Designing an antibody against the DNA polymerase III beta subunit

The surface this antibody covered, on the beta subunit of bacterial DNA polymerase III, took in the edge of a sheet, the neighbouring loops and one side of a helix. The binder was an Fv, a pair of heavy and light variable domains. Every structure and binding outcome here was computed, and none was measured in an experiment.

The target sequence was: MGLIIESTENKKILITGTDIELQTLYGRVEFAARANGKTLEIALSTFASLEAFEAKASVITTSVPMGNLNVELEAGQAQDLDNSLMYMKAALEQEGYSVIIEE

The starting binder was: VH: EVQLVESGGVVVQPGGSLRLSCAASGFAFSFYSMSWVRQAPGKGLEWVSLIQPVGGTTYYADSVKGRFTISRDNSKNSLYLQMSSLRAEDTALYYCASQIPNPFTSMGFAMAVWGKGTTVTVSS VL: DIQMTQSPSSLSASVGDRVTITCQASQVIYDELNWYQQKPGKAPKLLIYDATKLHTGVPSRFSGSGSGTDFTFTISSLQPEDIATYYCQQSDDSPWTFGPGTKVDIK

Backbone model:
Amino acid sequence: MGLIIESTENKKILITGTDIELQTLYGRVEFAARANGKTLEIALSTFASLEAFEAKASVITTSVPMGNLNVELEAGQAQDLDNSLMYMKAALEQEGYSVIIEE
Amino acid sequence: EVQLVESGGVVVQPGGSLRLSCAASGFAFSFYSMSWVRQAPGKGLEWVSLIQPVGGTTYYADSVKGRFTISRDNSKNSLYLQMSSLRAEDTALYYCASQIPNPFTSMGFAMAVWGKGTTVTVSS
Amino acid sequence: DIQMTQSPSSLSASVGDRVTITCQASQVIYDELNWYQQKPGKAPKLLIYDATKLHTGVPSRFSGSGSGTDFTFTISSLQPEDIATYYCQQSDDSPWTFGPGTKVDIK
Repeated sequence: MGLIIESTENKKILITGTDIELQTLYGRVEFAARANGKTLEIALSTFASLEAFEAKASVITTSVPMGNLNVELEAGQAQDLDNSLMYMKAALEQEGYSVIIEE
Repeated sequence: EVQLVESGGVVVQPGGSLRLSCAASGFAFSFYSMSWVRQAPGKGLEWVSLIQPVGGTTYYADSVKGRFTISRDNSKNSLYLQMSSLRAEDTALYYCASQIPNPFTSMGFAMAVWGKGTTVTVSS
Repeated sequence: DIQMTQSPSSLSASVGDRVTITCQASQVIYDELNWYQQKPGKAPKLLIYDATKLHTGVPSRFSGSGSGTDFTFTISSLQPEDIATYYCQQSDDSPWTFGPGTKVDIK
């Protein structure tokens, strides 16, 4: 499962060091569950497309940050992939991107 | 080479305002959480504030909440601390620090990279 | 807020001695405990994270142990360059508070 990250009118996706615009990126998240049961670390890796990821292509560096989130979870939230995708989607949307969780 | 360089520390009067800056280089700044940590003369370390790399979520120590604002500009690889309603007890050396998590090495909120600090003096 | 204490506040030891510093949290913090070294006039340096894990490039004479509320930092054989103040810090819950520090000197 991953993220489809789309440019918007207000937020372009640019390949780092170029003027080349992409309309979409495919994002994968990795997460680390902390022993305290409430801290979730979420790392984003981005690929040119789902097809590129499946073909074992390298990550692509763009204006979309591949940043880590350290999240203090709310009561009842699990330290899992579903919540990791939801938090990363929300963070990327706050940056101005459109994001769809890919099934 | 990874570097964090703080600037903007000066002498200010109580009740005044000041903005600190931290310039980052040698790493992908936009990927990492950034913190401010301060140390009053002859005293220990005090964590002040943190900002997430994406989405802009911020955290503050109770002693500065409502008076200080952390922000970042990823296009300039820069971290900021806007300080207002300054008090004598805000006199300190202010460090910026980076939390550099690795998906294969989980460090939580540990601060692995530090600047040299910039001095703020609030004189009465 | 989680209160952190350290003991002792200062110590003096000879080169080659085993040095032990303790840190206590006011509530359970699991393994969310970091140790920093600060030499005079310098920025702090991360030594240990997750209570026991040695940060890259840190000499093996440094170690950490404990979990829950009681933590120990050990220098197995004190060296002259280890003169510094050592801080614990909890990273379980914001605000991520530091201990008051332990000053280590050579006798």

Numbering runs sequentially along each chain and follows no antibody scheme. Binder residues are marked heavy or light, and all others belong to the target. Each design was built on, and compared with, the best one so far, which we'll call the template.

We began with heavy F31I and Q52M. Heavy Phe31, in CDR-H1, rested on Pro65, while heavy Gln52, in CDR-H2, only grazed Val71. Carrying both mutations, the binder was predicted to interact far more weakly than the template. It found no reliable pose, so there were no new contacts to interpret and no way to divide the blame.

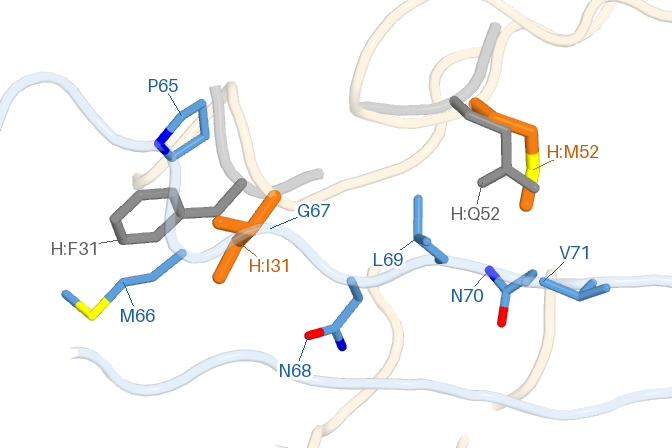
Heavy F31I and Q52M near Pro65 and Val71, with the variant laid onto the earlier pose, old side chains gray, new ones orange and target residues blue. In every panel, a dashed line is a polar contact in that particular model; some don't hold up in repeat predictions, and the text doesn't count them.

Next came heavy S30W, at a CDR-H1 serine that had no steady contact with the target. The predicted effect was much stronger binding, and this design became the template. The tryptophan lay against Pro65, Ala91, Leu92 and Glu95, presumably burying nonpolar surface between loop and helix that serine was too small to cover. Heavy Phe31 also gained Asn68 and Leu69, and the backbone of heavy Gly55 hydrogen-bonded to Gln94.

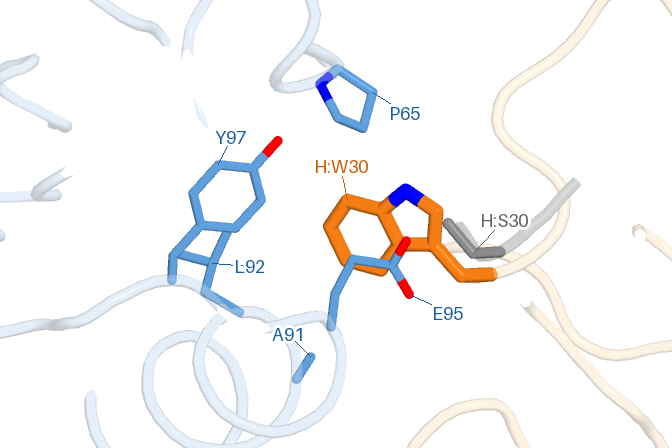
Heavy S30W among Pro65, Ala91, Leu92, Glu95 and Tyr97, with the old binder laid onto the new pose.

Heavy S33R was then paired with light Y30S. Heavy Ser33 brushed Asn70, and light Tyr30, in CDR-L1, covered Ala35 and Asn36. Against the template, this design lost on predicted affinity. The arginine formed a salt bridge with Glu72 and the serine kept the tyrosine's partners, but CDR-H3 lost contacts, including a backbone hydrogen bond to Asn70. The long arginine may have crowded that loop.

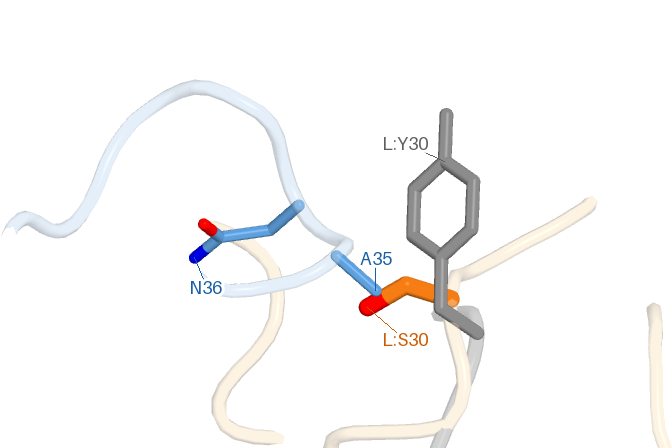
Light Y30S beside Ala35 and Asn36.

Another design combined heavy W30S with P53V. Heavy Trp30 sat between Pro65 and the helix, while heavy Pro53 touched Leu69 and bonded through its backbone to Gln94. The pair was predicted to reduce affinity sharply. The serine hydrogen-bonded to Glu95 but left Pro65 and Leu92, and the valine barely reached Val71. Lost packing at either position could have been responsible.

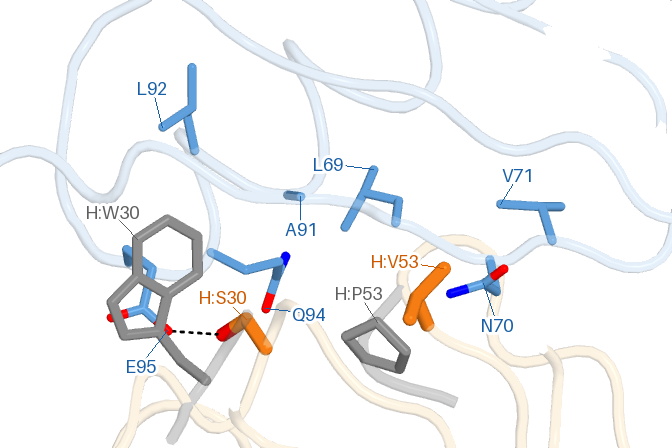
Heavy W30S and P53V with Leu69, Val71, Gln94 and Glu95.

Heavy W30S was also tried with F31M. Beside the tryptophan, heavy Phe31 touched Pro65, Gly67, Asn68, Leu69 and Met88. This binder was expected to underperform the template badly. Methionine kept only Pro65 and Met88, and the serine again turned to Glu95. Removing both rings probably left this nonpolar patch poorly filled.

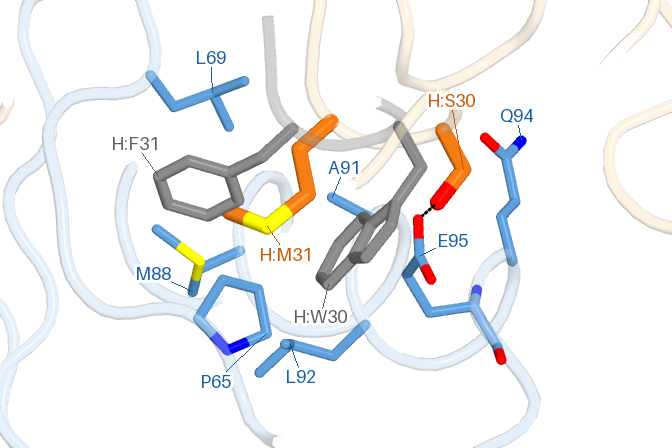
Heavy F31M and W30S near Pro65, Leu69, Met88 and Glu95.

Heavy A28I and Y32W changed the flanking CDR-H1 residues, an alanine against Pro65 and a tyrosine that skimmed Asn68. Put simply, the modelled binder stuck much less tightly. Both larger side chains kept the same partners and found no others, while heavy Gln52 lost its packing on Glu72. The bulk may have shifted the fit, though the contacts hardly explained so large a drop.

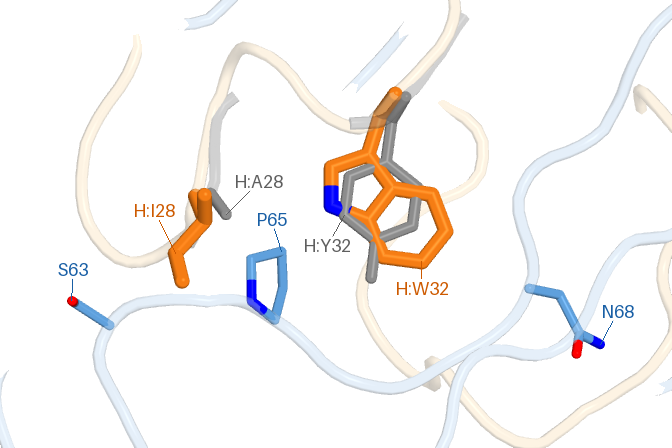
Heavy A28I and Y32W near Ser63, Pro65 and Asn68.

Heavy F31W, on its own, enlarged the ring nestled among Pro65, Leu69 and Met88. With it, the computed interaction was far weaker than the template's. The new tryptophan reached Leu44 and hydrogen-bonded to the Asn68 backbone, but heavy Trp30 lost Ala91 and heavy Phe104 lost Ala43 and Leu44. The site seemed to suit phenylalanine's size and shape, with a bigger ring gaining contacts at its neighbours' expense.

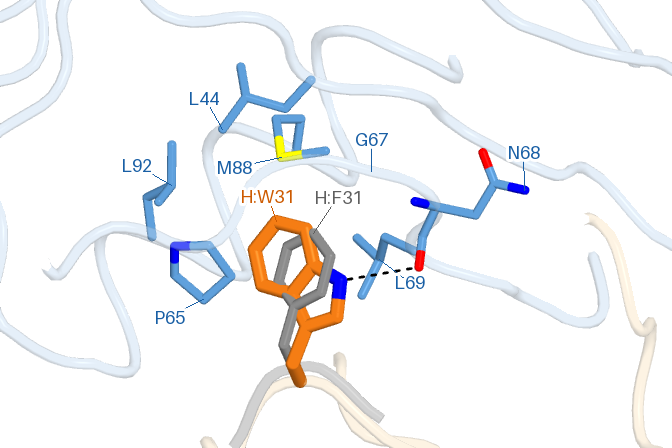
Heavy F31W among Leu44, Pro65, Asn68, Leu69 and Met88.

Heavy V54P replaced a CDR-H2 valine that touched Leu69, Tyr87 and Ala91. The predicted effect was weaker binding. Proline kept Leu69 and Tyr87 but traded Ala91 for Val71, and heavy Trp30 lost Ala91 too. Valine probably fitted better between strand and helix.

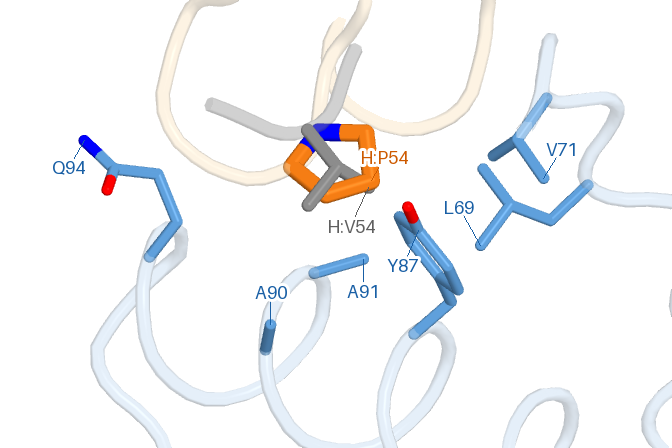
Heavy V54P with Leu69, Val71, Tyr87 and Ala91.

Heavy S106D came together with light D92Y. Heavy Ser106, in CDR-H3, hydrogen-bonded to Arg34 and Glu41, while light Asp92, in CDR-L3, bonded to Asn36 and formed a salt bridge with Lys38. Against the template, this design lost heavily on predicted affinity. The new aspartate paired with Arg34 but sat close to the negative Glu41, and the tyrosine packed on Ala35 and Asn36 without replacing the Lys38 bridge. Repulsion and the lost bridge were both plausible costs.

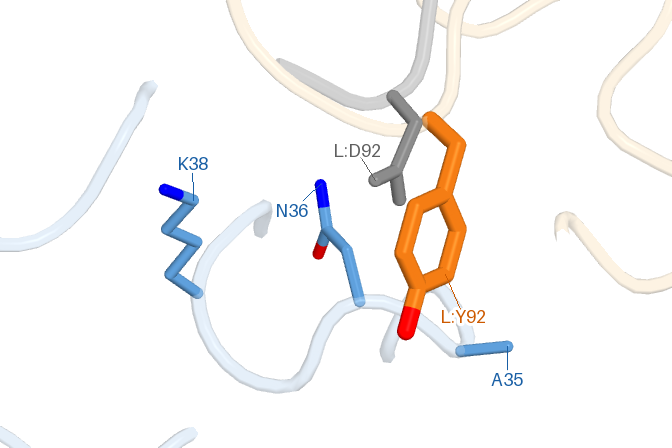
Light D92Y near Ala35, Asn36 and Lys38.

Then came light E32D and S94F. Light Glu32 lay against Arg34 in a salt bridge, and light Ser94 had no lasting contact. The prediction classed the pair as affinity-enhancing, and it became the template. The shorter aspartate kept the bridge, light Asp31 formed another to Arg34, and the phenylalanine packed on Glu72. Heavy Trp30 also reached Tyr97, although heavy Phe104 lost contacts. Better charge pairing, added packing or both may have helped.

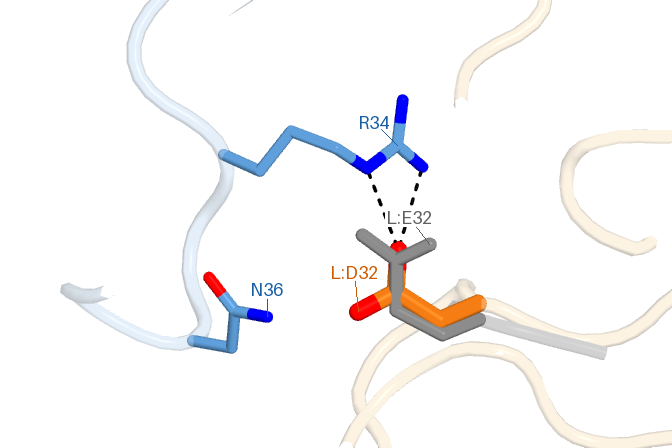
Light E32D beside Arg34 and Asn36.

Heavy W30S was now made alone, removing the ring that touched Pro65, Leu92, Glu95 and Tyr97. This binder was predicted to fall far short of the template. Serine offered only a hydrogen bond to Glu95, and heavy Phe31 shifted toward the helix, away from Gly67, Asn68 and Leu69. The tryptophan thus appeared both to bury surface and to keep its neighbour in place.

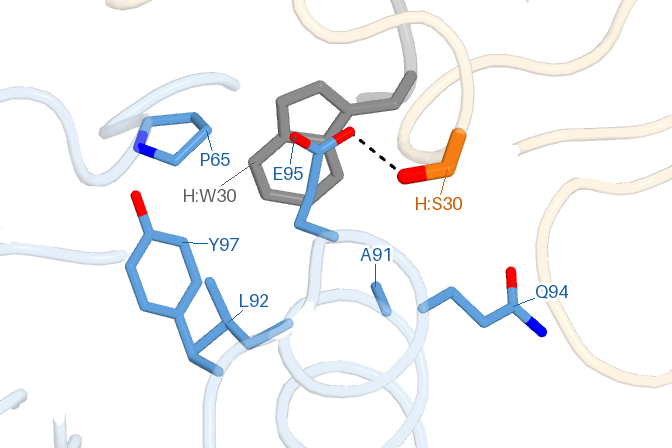
Heavy W30S with Pro65, Leu92, Glu95 and Tyr97.

Heavy Y32A and light D50A trimmed the tyrosine grazing Asn68 and a CDR-L2 aspartate that formed a salt bridge with Arg34. In short, the binder was expected to hold on less tightly. Heavy Ala32 made no steady contact, light Ala50 scarcely met Arg34, and heavy Trp30 lost Tyr97. The tyrosine may have braced CDR-H1, or contact with Arg34 may have counted, but this design could not separate the two.

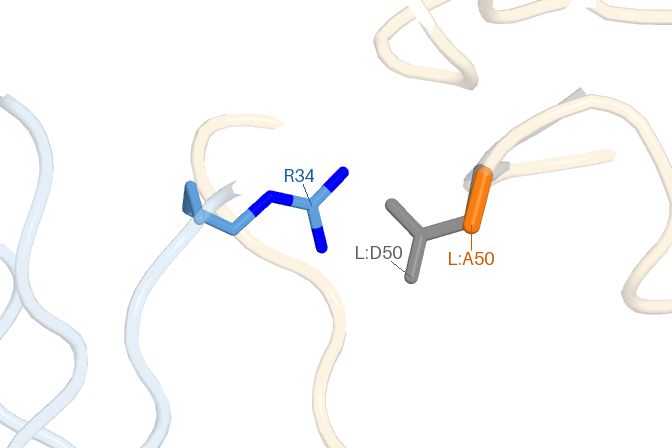
Light D50A next to Arg34.

Light Y30H and D50N changed the tyrosine over Ala35 and Asn36 and that same aspartate at Arg34. Carrying them, the binder formed a stronger predicted interaction and became the template. Histidine kept the tyrosine's partners, and asparagine hydrogen-bonded to Arg34. With light Asp31 and Asp32 already beside that arginine, a further negative charge was perhaps unnecessary, but the contacts did not explain the gain.

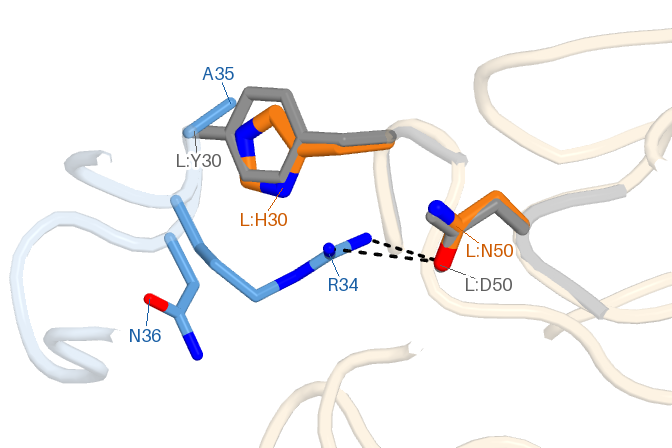
Light Y30H and D50N with Arg34, Ala35 and Asn36.

Light N50V then replaced the asparagine hydrogen-bonded to Arg34. Binding was predicted to be about the same, and the template stayed. Valine packed against the arginine instead, suggesting that this position needed neither a charge nor a hydrogen bond.

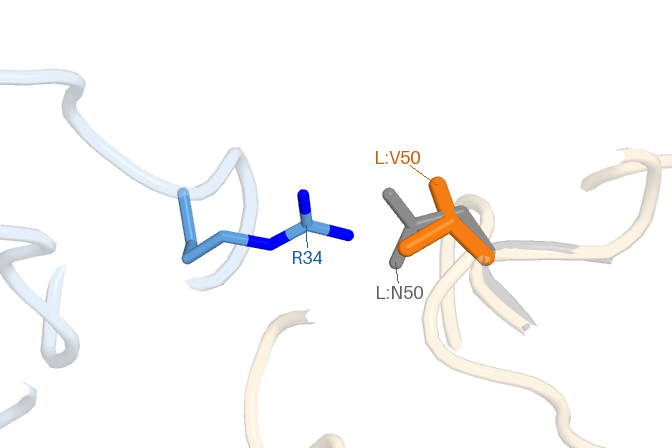
Light N50V beside Arg34.

Heavy F109L altered a CDR-H3 ring that spanned Thr39, Asn70 and Val71. Against the template, the design lost on computed affinity. Leucine kept only Asn70, probably because it lacked the breadth to lie across neighbouring strands.

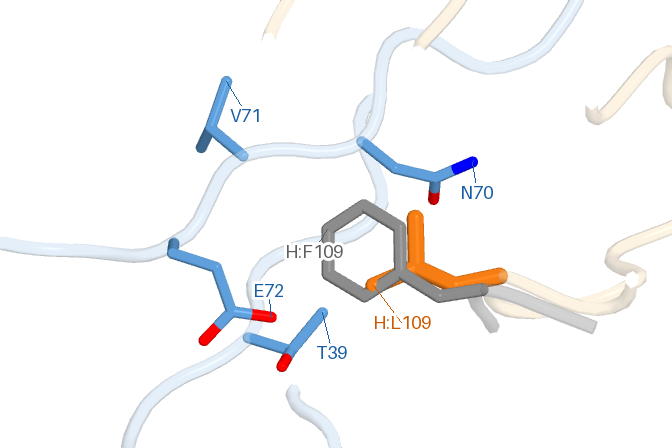
Heavy F109L near Thr39, Asn70 and Val71.

Heavy V54A and light F94L shrank the valine on Leu69, Tyr87 and Ala91 and the phenylalanine on Glu72. Together they were predicted to reduce affinity. Leucine still touched Glu72, but alanine kept only Ala91, and heavy Pro53 lost its backbone bond to Gln94. That pointed toward an underfilled site at heavy position 54, without clearing the leucine.

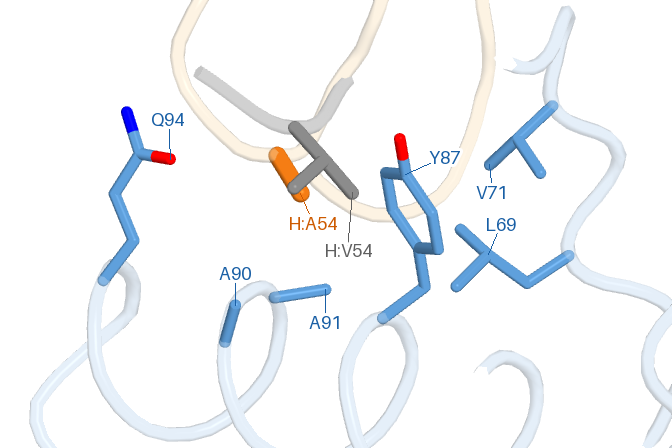
Heavy V54A with Leu69, Tyr87, Ala91 and Gln94.

Heavy S106F and G108L put bulk into CDR-H3, where the serine hydrogen-bonded to Glu41 and the glycine's backbone bonded to Glu41 and Asn70. This binder was expected to do far worse than the template. Phenylalanine spread over the target's Glu30, Phe31, Ala32, Glu41, Ala43 and Asn68, and leucine touched Glu41, but those hydrogen bonds vanished. Packing apparently could not replace a close polar fit.

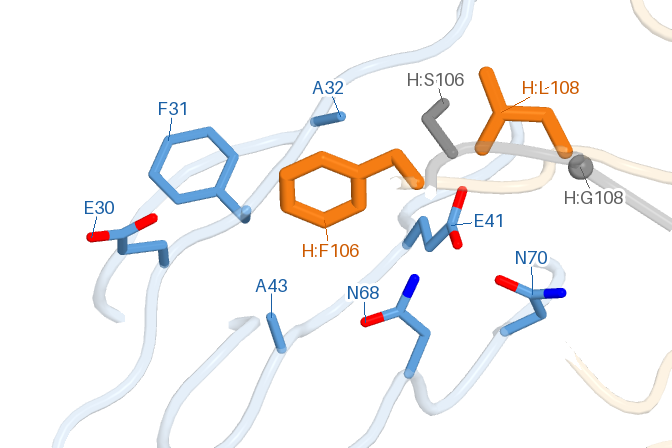
Heavy S106F and G108L among the target's Phe31, Glu41, Ala43, Asn68 and Asn70.

The best design overall carried heavy S30W with light Y30H, E32D, D50N and S94F. It had a confidently modelled interface and was predicted to bind far better than the start.

Its sequence was: VH: EVQLVESGGVVVQPGGSLRLSCAASGFAFWFYSMSWVRQAPGKGLEWVSLIQPVGGTTYYADSVKGRFTISRDNSKNSLYLQMSSLRAEDTALYYCASQIPNPFTSMGFAMAVWGKGTTVTVSS VL: DIQMTQSPSSLSASVGDRVTITCQASQVIHDDLNWYQQKPGKAPKLLIYNATKLHTGVPSRFSGSGSGTDFTFTISSLQPEDIATYYCQQSDDFPWTFGPGTKVDIK

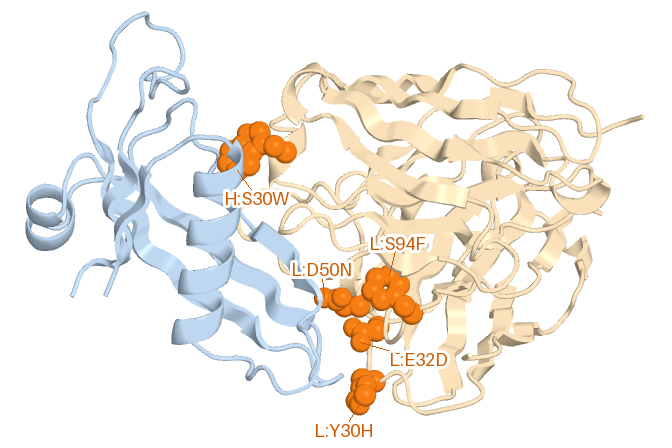
The whole final complex, with the target pale blue, the binder pale orange and the side chains that differ from the start as orange spheres.

So what did this target want? Above all, the predictions favored tryptophan at heavy 30, against Pro65 and the helix, with phenylalanine beside it at heavy 31. They favored valine at heavy 54, between Leu69 and Tyr87, and phenylalanine at heavy 109, across Thr39, Asn70 and Val71. Heavy Ser106 and Gly108 were best left small and hydrogen-bonded to the sheet.

In the light chain, the favored arrangement had aspartates at 31 and 32 facing Arg34, an acidic residue near Lys38, histidine at 30 and phenylalanine at 94, though the support came from paired mutations and modelled contacts. Light 50 accepted asparagine or valine. The predictions argued against shrinking heavy Trp30 or Phe109, enlarging heavy Phe31 and, more tentatively, putting bulk or negative charge beside Glu41. An added contact was no guarantee of better predicted binding, especially when its neighbours lost theirs.